Engineer: The target is a universal stress protein from Arthrobacter, and its sequence is: MVEPAQFKKIVVGVDGSDSSVQALLQAQALAVPLGATLEAVTCWEIPQLYDRYVVLQADDFRDSAEKVQQDALTRAFGNEVPRNVTARLVHGSPKSALIEESKSASMLVLGRRGHGRFAGHLFGSVSSSLVVHAHCPVLVVQLPDAGEASSA

Engineer: The binder is a nanobody, numbered straight along the chain, and the starting sequence is: QVQLQESGGGLVQAGGSLRLSCAASERSFSVNAMGWFRQAPGREREFLAQISLSLGRPYYAESVKDRTTISRDNAKNTVYLEMNNLNADDTGIYFCAASSYLYVSDPRHYDYWGQGTQVTVSS

Modelled complex:
């Protein structure tokens, strides 16, 4: 008998944006009834152009990533992180890191920047790449469009 | 590879305290937290505490949080465990471990382990 793949782990990309907090909330809404764990992943890296002008240690970028992640978790879940939620900091670019994370995930959940689309894309560059290259299903979570809100 | 070395074990009287140290051989970008487990004879490893290396945020097992403190010194790549009011049930091998995960008590999420240090509580 072929059982559906057990939903063991849902991975959520978290960058501190409002859409990534919505991604946490929607991922948890799926994870709980499925009996899945939810893993929040926040990436950090040292910008190559930036390090020529400012002496910053890798720890500054890593600390900032943990603060962003903790803020997002608090905004989504309050002061106590649910038992099925884990968090991870990953050194690397978001695209490469999340593609790698998708190999062990049942689903990858991402926020999309809703307002102020960059470079004219319908999706952010990370979510666009992962829809094509991820090794698991991808759910892209959006905030309502600004056009609908401004019709008044 | 990150190598972990525990120290500070030994014989402790009941009602006393332990203070363990765990030195990491190097910093690794893949290690975000270090923690402590213990194992009594014939029992499974039990999670005690974890601390994030970035912000120093502790996470404790409920069973020991009232008498346990985890701390870190990033300049020395070292994490400490202090536990008070010891009793015979605290006897066991105490392991330092490191993980890329925060908020995890399952030993399977820990990628690096020390050899362990024996703590024996006498009455």

Analyst: The structures, and every verdict on binding, are computed from how a structure prediction model scores the interface; nothing here is measured, and whether any design really binds is unknown.

Engineer: The first design is S54D+Y103A. How is it predicted to bind compared with the starting nanobody?

Analyst: In the start, S54 in CDR2 hydrogen-bonds to the target's D63 and lies against R62 and E66, while Y103 in CDR3 hydrogen-bonds to Q70 and rests on A87. The double swap is predicted to bind far more weakly, so the start remains the current lead. The model doesn't settle on a trustworthy pose, so there are no new contacts to read. One plausible factor is D54's negative charge beside the target's D63 and E66, but the pair can't be separated.

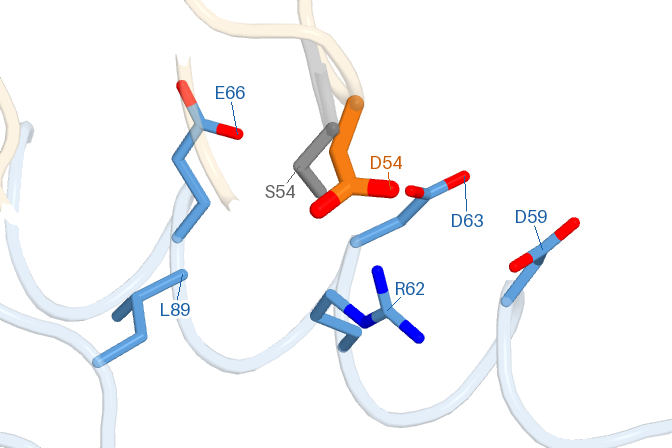
Close-up of S54D with target residues D59, R62, D63, E66 and L89; the old side chain is gray, the new one orange and the target's residues blue. In every panel, a dashed line is a polar contact in that particular model; only those that persist from model to model count as bonds in the text.

Engineer: Next is L102T, in CDR3. L102 lies against the target's E66 and A87, and its backbone pairs with A87's backbone. Is predicted binding preserved?

Analyst: No, it is predicted to be reduced, and the lead stays. T102 keeps the backbone pairing and even adds hydrogen bonds to Q69 and to the backbone of A87, with its side chain against E66 and L89. The likely cost is greasy bulk: threonine is smaller and more polar than leucine, and the extra hydrogen bonds don't appear to make up for that.

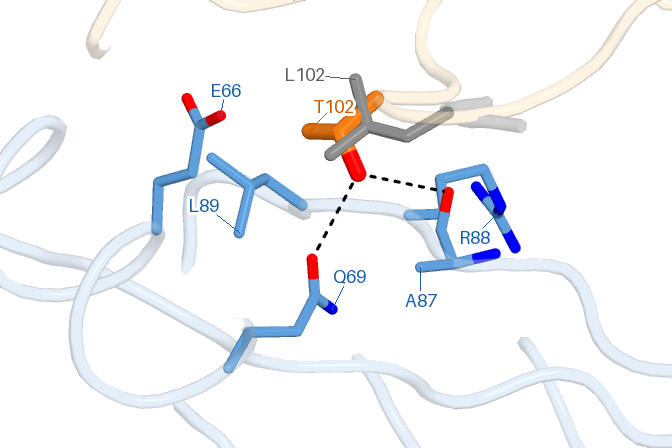
Close-up of L102T with target residues E66, Q69, A87, R88 and L89.

Engineer: Then S52K+L55N, both in CDR2. S52 hydrogen-bonds to the target's E66. L55 covers D63, E66 and K67, and its backbone hydrogen-bonds to E66. Is this design predicted to bind less well than the current lead?

Analyst: Yes, it is predicted to bind much less well, and the swaps are dropped. K52 does form salt bridges with D63 and E66, yet N55 has only marginal contact with those two residues and loses the backbone hydrogen bond. R57 also comes away from Q70. The loss of leucine's bulk may outweigh the new charge pairing, though the two swaps are only seen together.

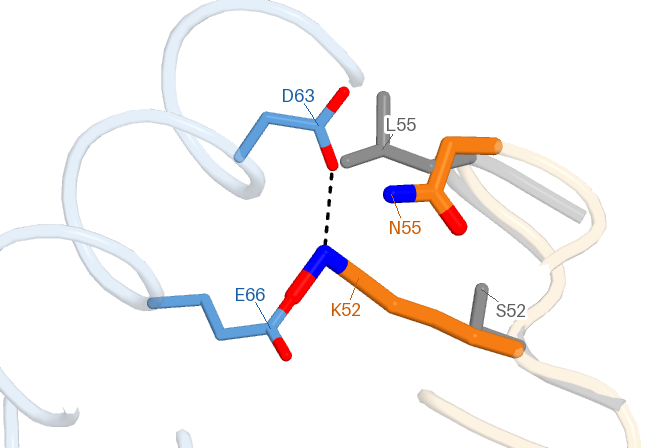
Close-up of L55N and S52K with target residues D63 and E66, the old binder laid onto the new pose.

Engineer: V104T is a single swap in CDR3, where V104 sits against the target's T86. How is it predicted to compare with the lead?

Analyst: It is predicted to bind about as well as the lead, which therefore stays as it is. T104 makes only slight contact with T86. Valine and threonine are close in size, and this position seems to carry little of the interface, so a small change in polarity probably matters little.

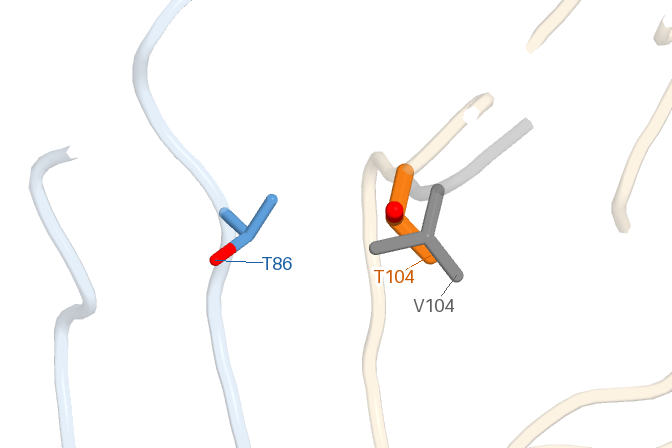
Close-up of V104T with target residue T86.

Engineer: N32G removes a CDR1 side chain that hydrogen-bonds to the target's R62 and to the backbone of L89, and also rests on L89. Is predicted binding preserved?

Analyst: No, binding is predicted to be reduced, so N32 stays. G32 has no lasting contact with the target. With a single swap the reading is fairly direct: glycine has no side chain to replace those hydrogen bonds.

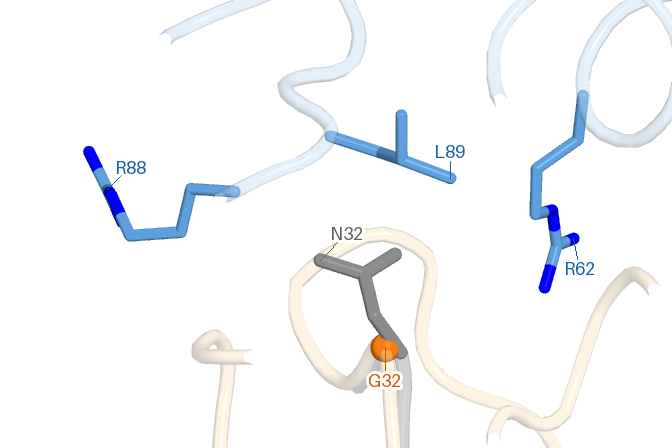
Close-up of N32G with target residues R62, R88 and L89.

Engineer: With Y101F, the CDR3 tyrosine loses its hydroxyl. Y101 hydrogen-bonds to the target's E39 and lies along E39 and R88. Is this design predicted to bind less well?

Analyst: No, comparable binding is predicted, and the lead is unchanged. F101 gives up the hydrogen bond but keeps its place against E39 and R88 and reaches T86. Nearby, L102 shifts from A87 to L89, and Y103 leaves A87 and hydrogen-bonds to E66. The ring's contacts probably compensate for the missing hydroxyl.

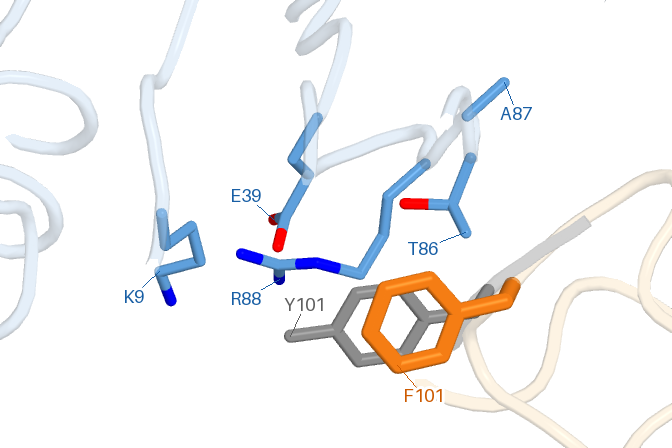
Close-up of Y101F with target residues K9, E39, T86, A87 and R88.

Engineer: N32R returns to the CDR1 asparagine that bonds to the target's R62 and L89. How is this one predicted to bind relative to the lead?

Analyst: It is predicted to bind far more weakly, so N32 is kept. R32 still lies against R62 and L89, but it sets one positive charge beside another at R62. Other contacts go too: R27's salt bridge with D59, and the backbone hydrogen bonds from V31 to R62 and from L55 to E66. Charge repulsion is the likely reason.

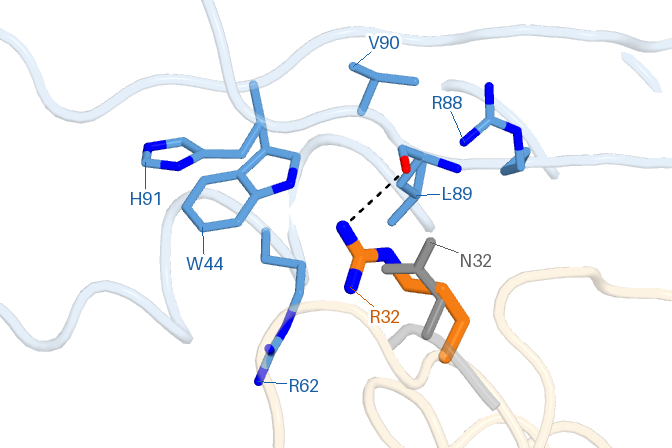
Close-up of N32R with target residues W44, R62, R88, L89, V90 and H91.

Engineer: S52G+R57E changes CDR2 twice. S52 hydrogen-bonds to the target's E66, and R57 lies along Q70. Does predicted binding hold up?

Analyst: No, it is predicted to drop sharply, and neither swap is carried forward. G52 has no lasting contact, and E57 only grazes Q70. Two polar anchors on the same helix are weakened at once, which may explain the loss, but not how much each swap contributes.

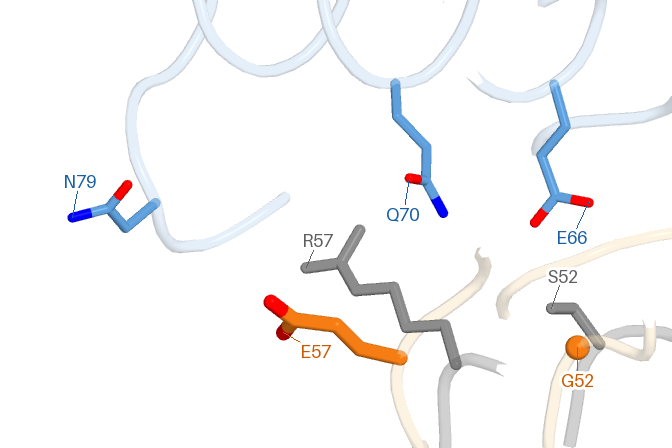
Close-up of R57E and S52G with target residues E66, Q70 and N79.

Engineer: Y103F takes the hydroxyl from the CDR3 tyrosine that hydrogen-bonds to the target's Q70 and rests on A87. Is it predicted to bind less well?

Analyst: No, the predictions put it level with the lead, which stays. F103 loses the hydrogen bond but settles against Q70, V81 and A87. Since V81 and A87 are nonpolar, a plain aromatic ring probably suits them well enough to offset the loss.

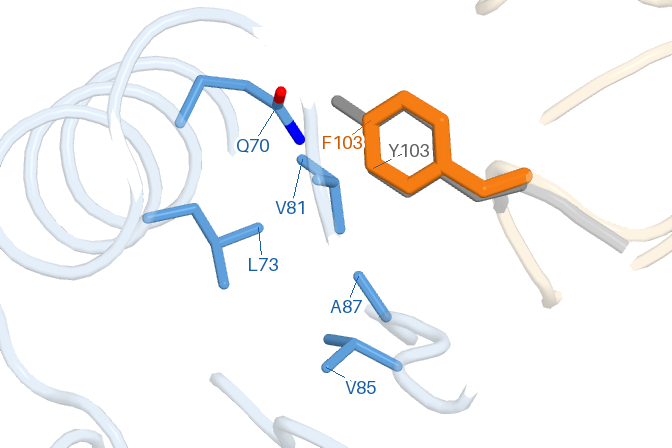
Close-up of Y103F with target residues Q70, L73, V81, V85 and A87.

Engineer: Now N32Y+S54H. N32 has its hydrogen bonds to the target's R62 and L89 backbone, and S54 has its contacts with R62, D63 and E66. How is the pair predicted to compare?

Analyst: It is predicted to bind more weakly than the lead, so both originals stay. Y32 still covers L89 but makes neither hydrogen bond. H54 keeps a hydrogen bond to D63 and contact with R62, but loses E66. V31's backbone hydrogen bond to R62 also disappears. The lost polar contacts are a likely cause, with the blame unassigned between the two.

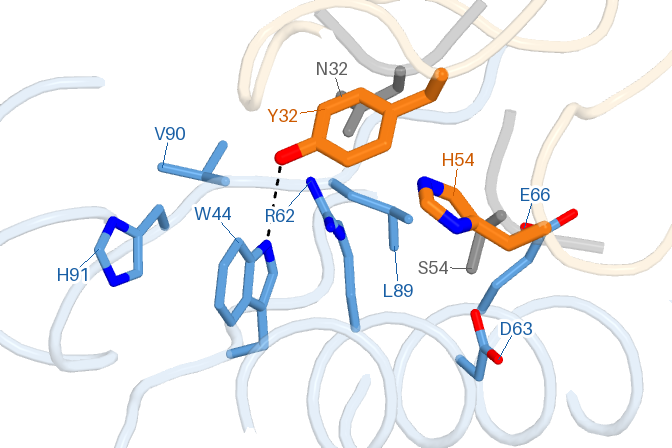
Close-up of S54H and N32Y with target residues W44, R62, D63, E66, L89, V90 and H91.

Engineer: L55F+Y103G enlarges one side chain and removes another. L55 covers the target's D63, E66 and K67; Y103 touches Q70 and A87. Is predicted binding preserved?

Analyst: No, a reduction is predicted, and the lead stands. F55 keeps the backbone hydrogen bond to E66 and its contact with E66 and K67, but not D63. G103 has no lasting contact, while R57 gains a hydrogen bond to Q70. Losing the ring at 103 is a reasonable suspect, though L55F may contribute.

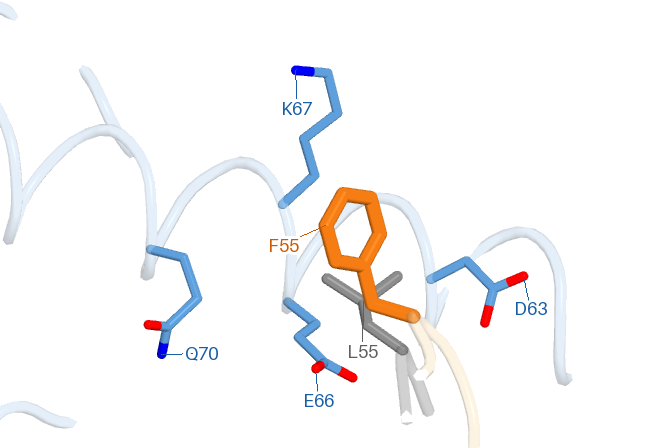
Close-up of L55F with target residues D63, E66, K67 and Q70.

Engineer: S54R+S100E puts a charge in each of two loops. S54 hydrogen-bonds to the target's D63, and S100 in CDR3 hydrogen-bonds to R88. Is this design predicted to bind less well than the lead?

Analyst: Yes, it is predicted to bind far less well, and the serines remain. R54 forms salt bridges with D59 and D63 but also sits near the like charge of R62. E100 lies against R88 without the hydrogen bond. Contacts from F29 to H91, N32 to L89's backbone and L55's backbone to E66 are lost. Repulsion from R62 may be part of it, but the swaps aren't separated.

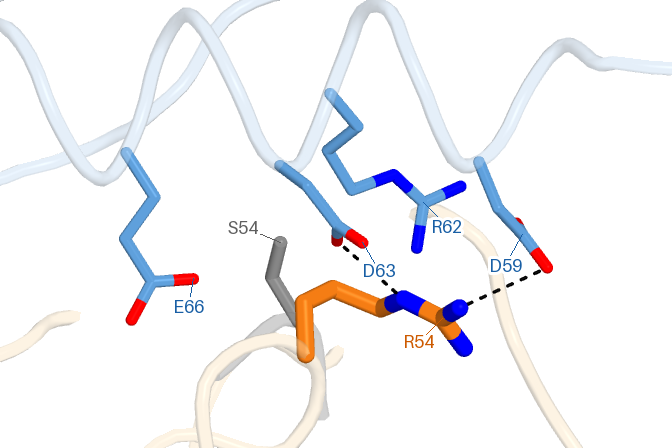
Close-up of S54R with target residues D59, R62, D63 and E66.

Engineer: S54F tests the same CDR2 serine alone, with a large aromatic. How is it predicted to bind against the lead?

Analyst: It is predicted to bind more weakly, so S54 stays. F54 lies against the target's D59, R62 and D63 but makes no hydrogen bond, and L55 loses its contact with D63. A nonpolar ring probably suits this charged patch less well than a small polar side chain.

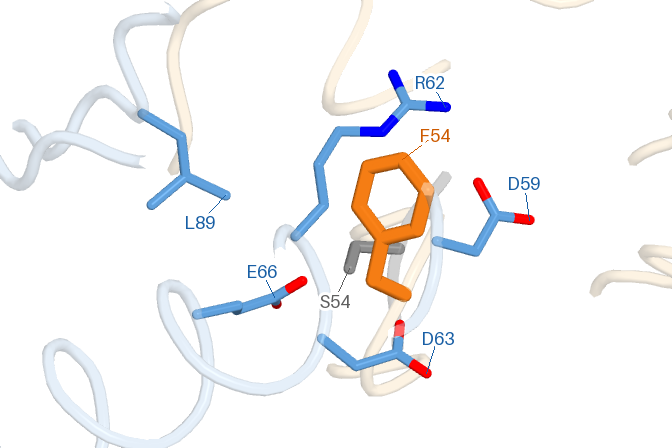
Close-up of S54F with target residues D59, R62, D63, E66 and L89.

Engineer: R27W+S52G pairs a CDR1 swap with a CDR2 one. R27 forms a salt bridge with the target's D59, and S52 hydrogen-bonds to E66. Is predicted binding kept?

Analyst: No, it is predicted to be weaker, and the lead is unchanged. Neither W27 nor G52 holds a steady contact, and L102 loses its contact with E66. Tryptophan carries no charge to pair with D59, which is a likely part of the loss, but S52G comes along with it.

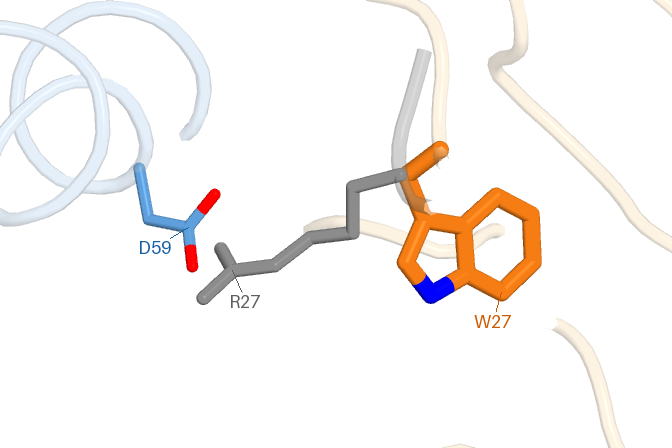
Close-up of R27W with target residue D59.

Engineer: Y101N goes back to the CDR3 tyrosine that hydrogen-bonds to the target's E39 and lies along E39 and R88. Is it predicted to bind less well than the lead?

Analyst: No, better binding is predicted, and Y101N becomes the current lead. N101 hydrogen-bonds to both E39 and T86 and still rests on R88, while Y103 also reaches V81. A compact polar side chain probably suits this polar spot better than a bulky ring.

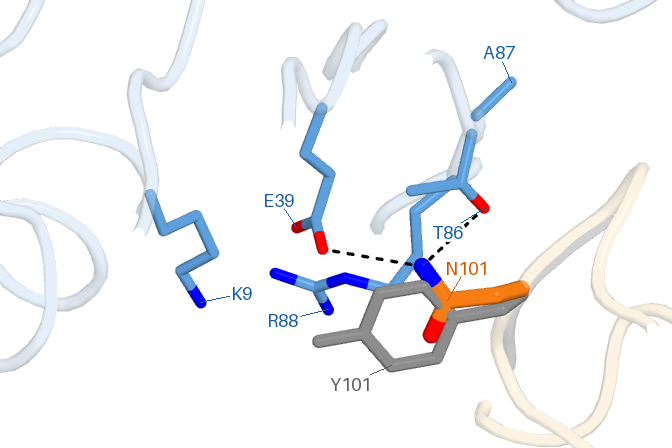
Close-up of Y101N with target residues K9, E39, T86, A87 and R88.

Engineer: On that lead, N101K swaps the new asparagine, with its hydrogen bonds to the target's E39 and T86, for a lysine. How are the two predicted to compare?

Analyst: They are predicted to bind about equally, so N101 stays. K101 makes a salt bridge with E39 and still rests on R88, but loses the bond to T86 and comes near the like charge of K9. The gain and the cost may roughly cancel.

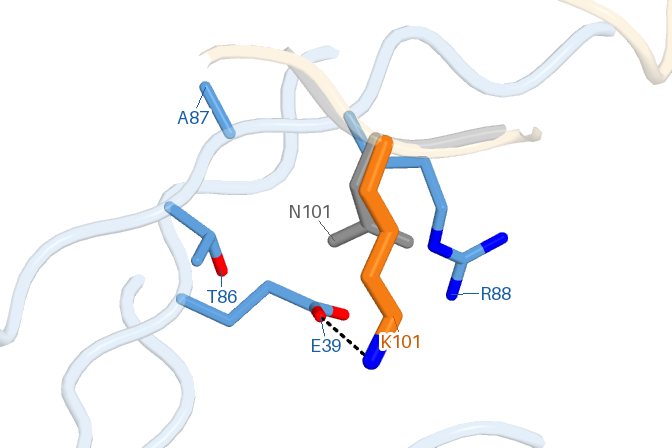
Close-up of N101K with target residues E39, T86, A87 and R88.

Engineer: F29Y+V104I, again on the current lead. F29 in CDR1 lies against the target's W44, A58 and H91; V104 rests on T86. Is predicted binding preserved?

Analyst: It is predicted to be preserved and improved, so both swaps are carried forward. Y29 keeps W44 and A58 but not H91, I104 has only slight contact with T86, and S100 gains a hydrogen bond to R88. These contacts don't clearly explain the gain, and neither swap can be credited alone.

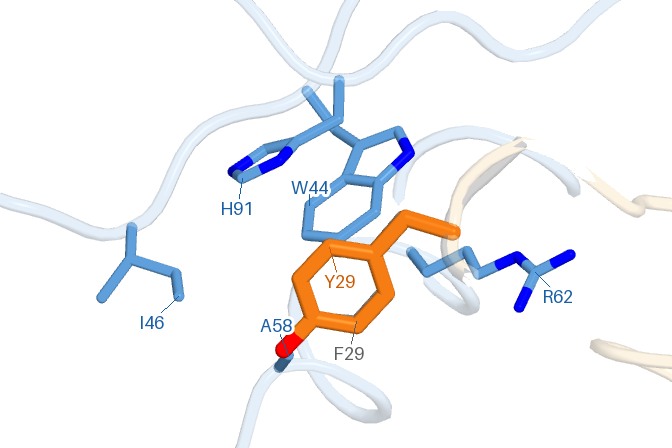
Close-up of F29Y with target residues W44, I46, A58, R62 and H91.

Engineer: Which design is best overall?

Analyst: The one that now leads, the start with F29Y+Y101N+V104I. It is predicted to bind far better than the start, with a confident modelled interface. Its sequence is: QVQLQESGGGLVQAGGSLRLSCAASERSYSVNAMGWFRQAPGREREFLAQISLSLGRPYYAESVKDRTTISRDNAKNTVYLEMNNLNADDTGIYFCAASSNLYISDPRHYDYWGQGTQVTVSS

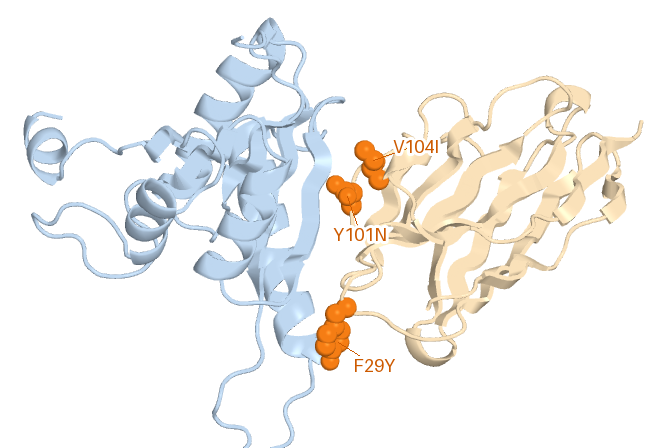
The whole final complex, target pale blue and binder pale orange, with the side chains that differ from the start as orange spheres.

Engineer: What does this target want from a binder?

Analyst: The predictions favor a polar CDR1 and CDR2 against the charged helix that holds D59, R62, D63 and E66. N32 is the clearest case: glycine and arginine are each predicted to lose ground alone, so it seems to want a side chain that can hydrogen-bond without adding positive charge near R62. Position 54 favors a small polar residue; phenylalanine alone is predicted to be worse, and aspartate, arginine and histidine all sit in pairs that are predicted to be worse too. R27 facing D59, S52 facing E66 and R57 facing Q70 look worth keeping, though their swaps are only tested in pairs.

Engineer: And the more greasy positions?

Analyst: L102 is best left as leucine, since threonine alone is predicted to be weaker. L55 also looks valuable for its bulk, with less certainty, because both of its swaps come with others. Position 103 favors an aromatic ring: phenylalanine is predicted to match tyrosine, while alanine and glycine appear only in pairs predicted to be weaker. Position 29 accepts tyrosine or phenylalanine against W44 and A58.

Engineer: Where is there room to change?

Analyst: Position 101 favors a compact polar residue near E39 and T86, with lysine predicted about equal to asparagine. Position 104 looks tolerant, and isoleucine there is part of a pair predicted to be better. The main things to avoid are positive charge crowding R62, bare glycine where a side chain makes contact, and trust in a new salt bridge by itself: K52 and R54 both form them in designs that are predicted to be far weaker.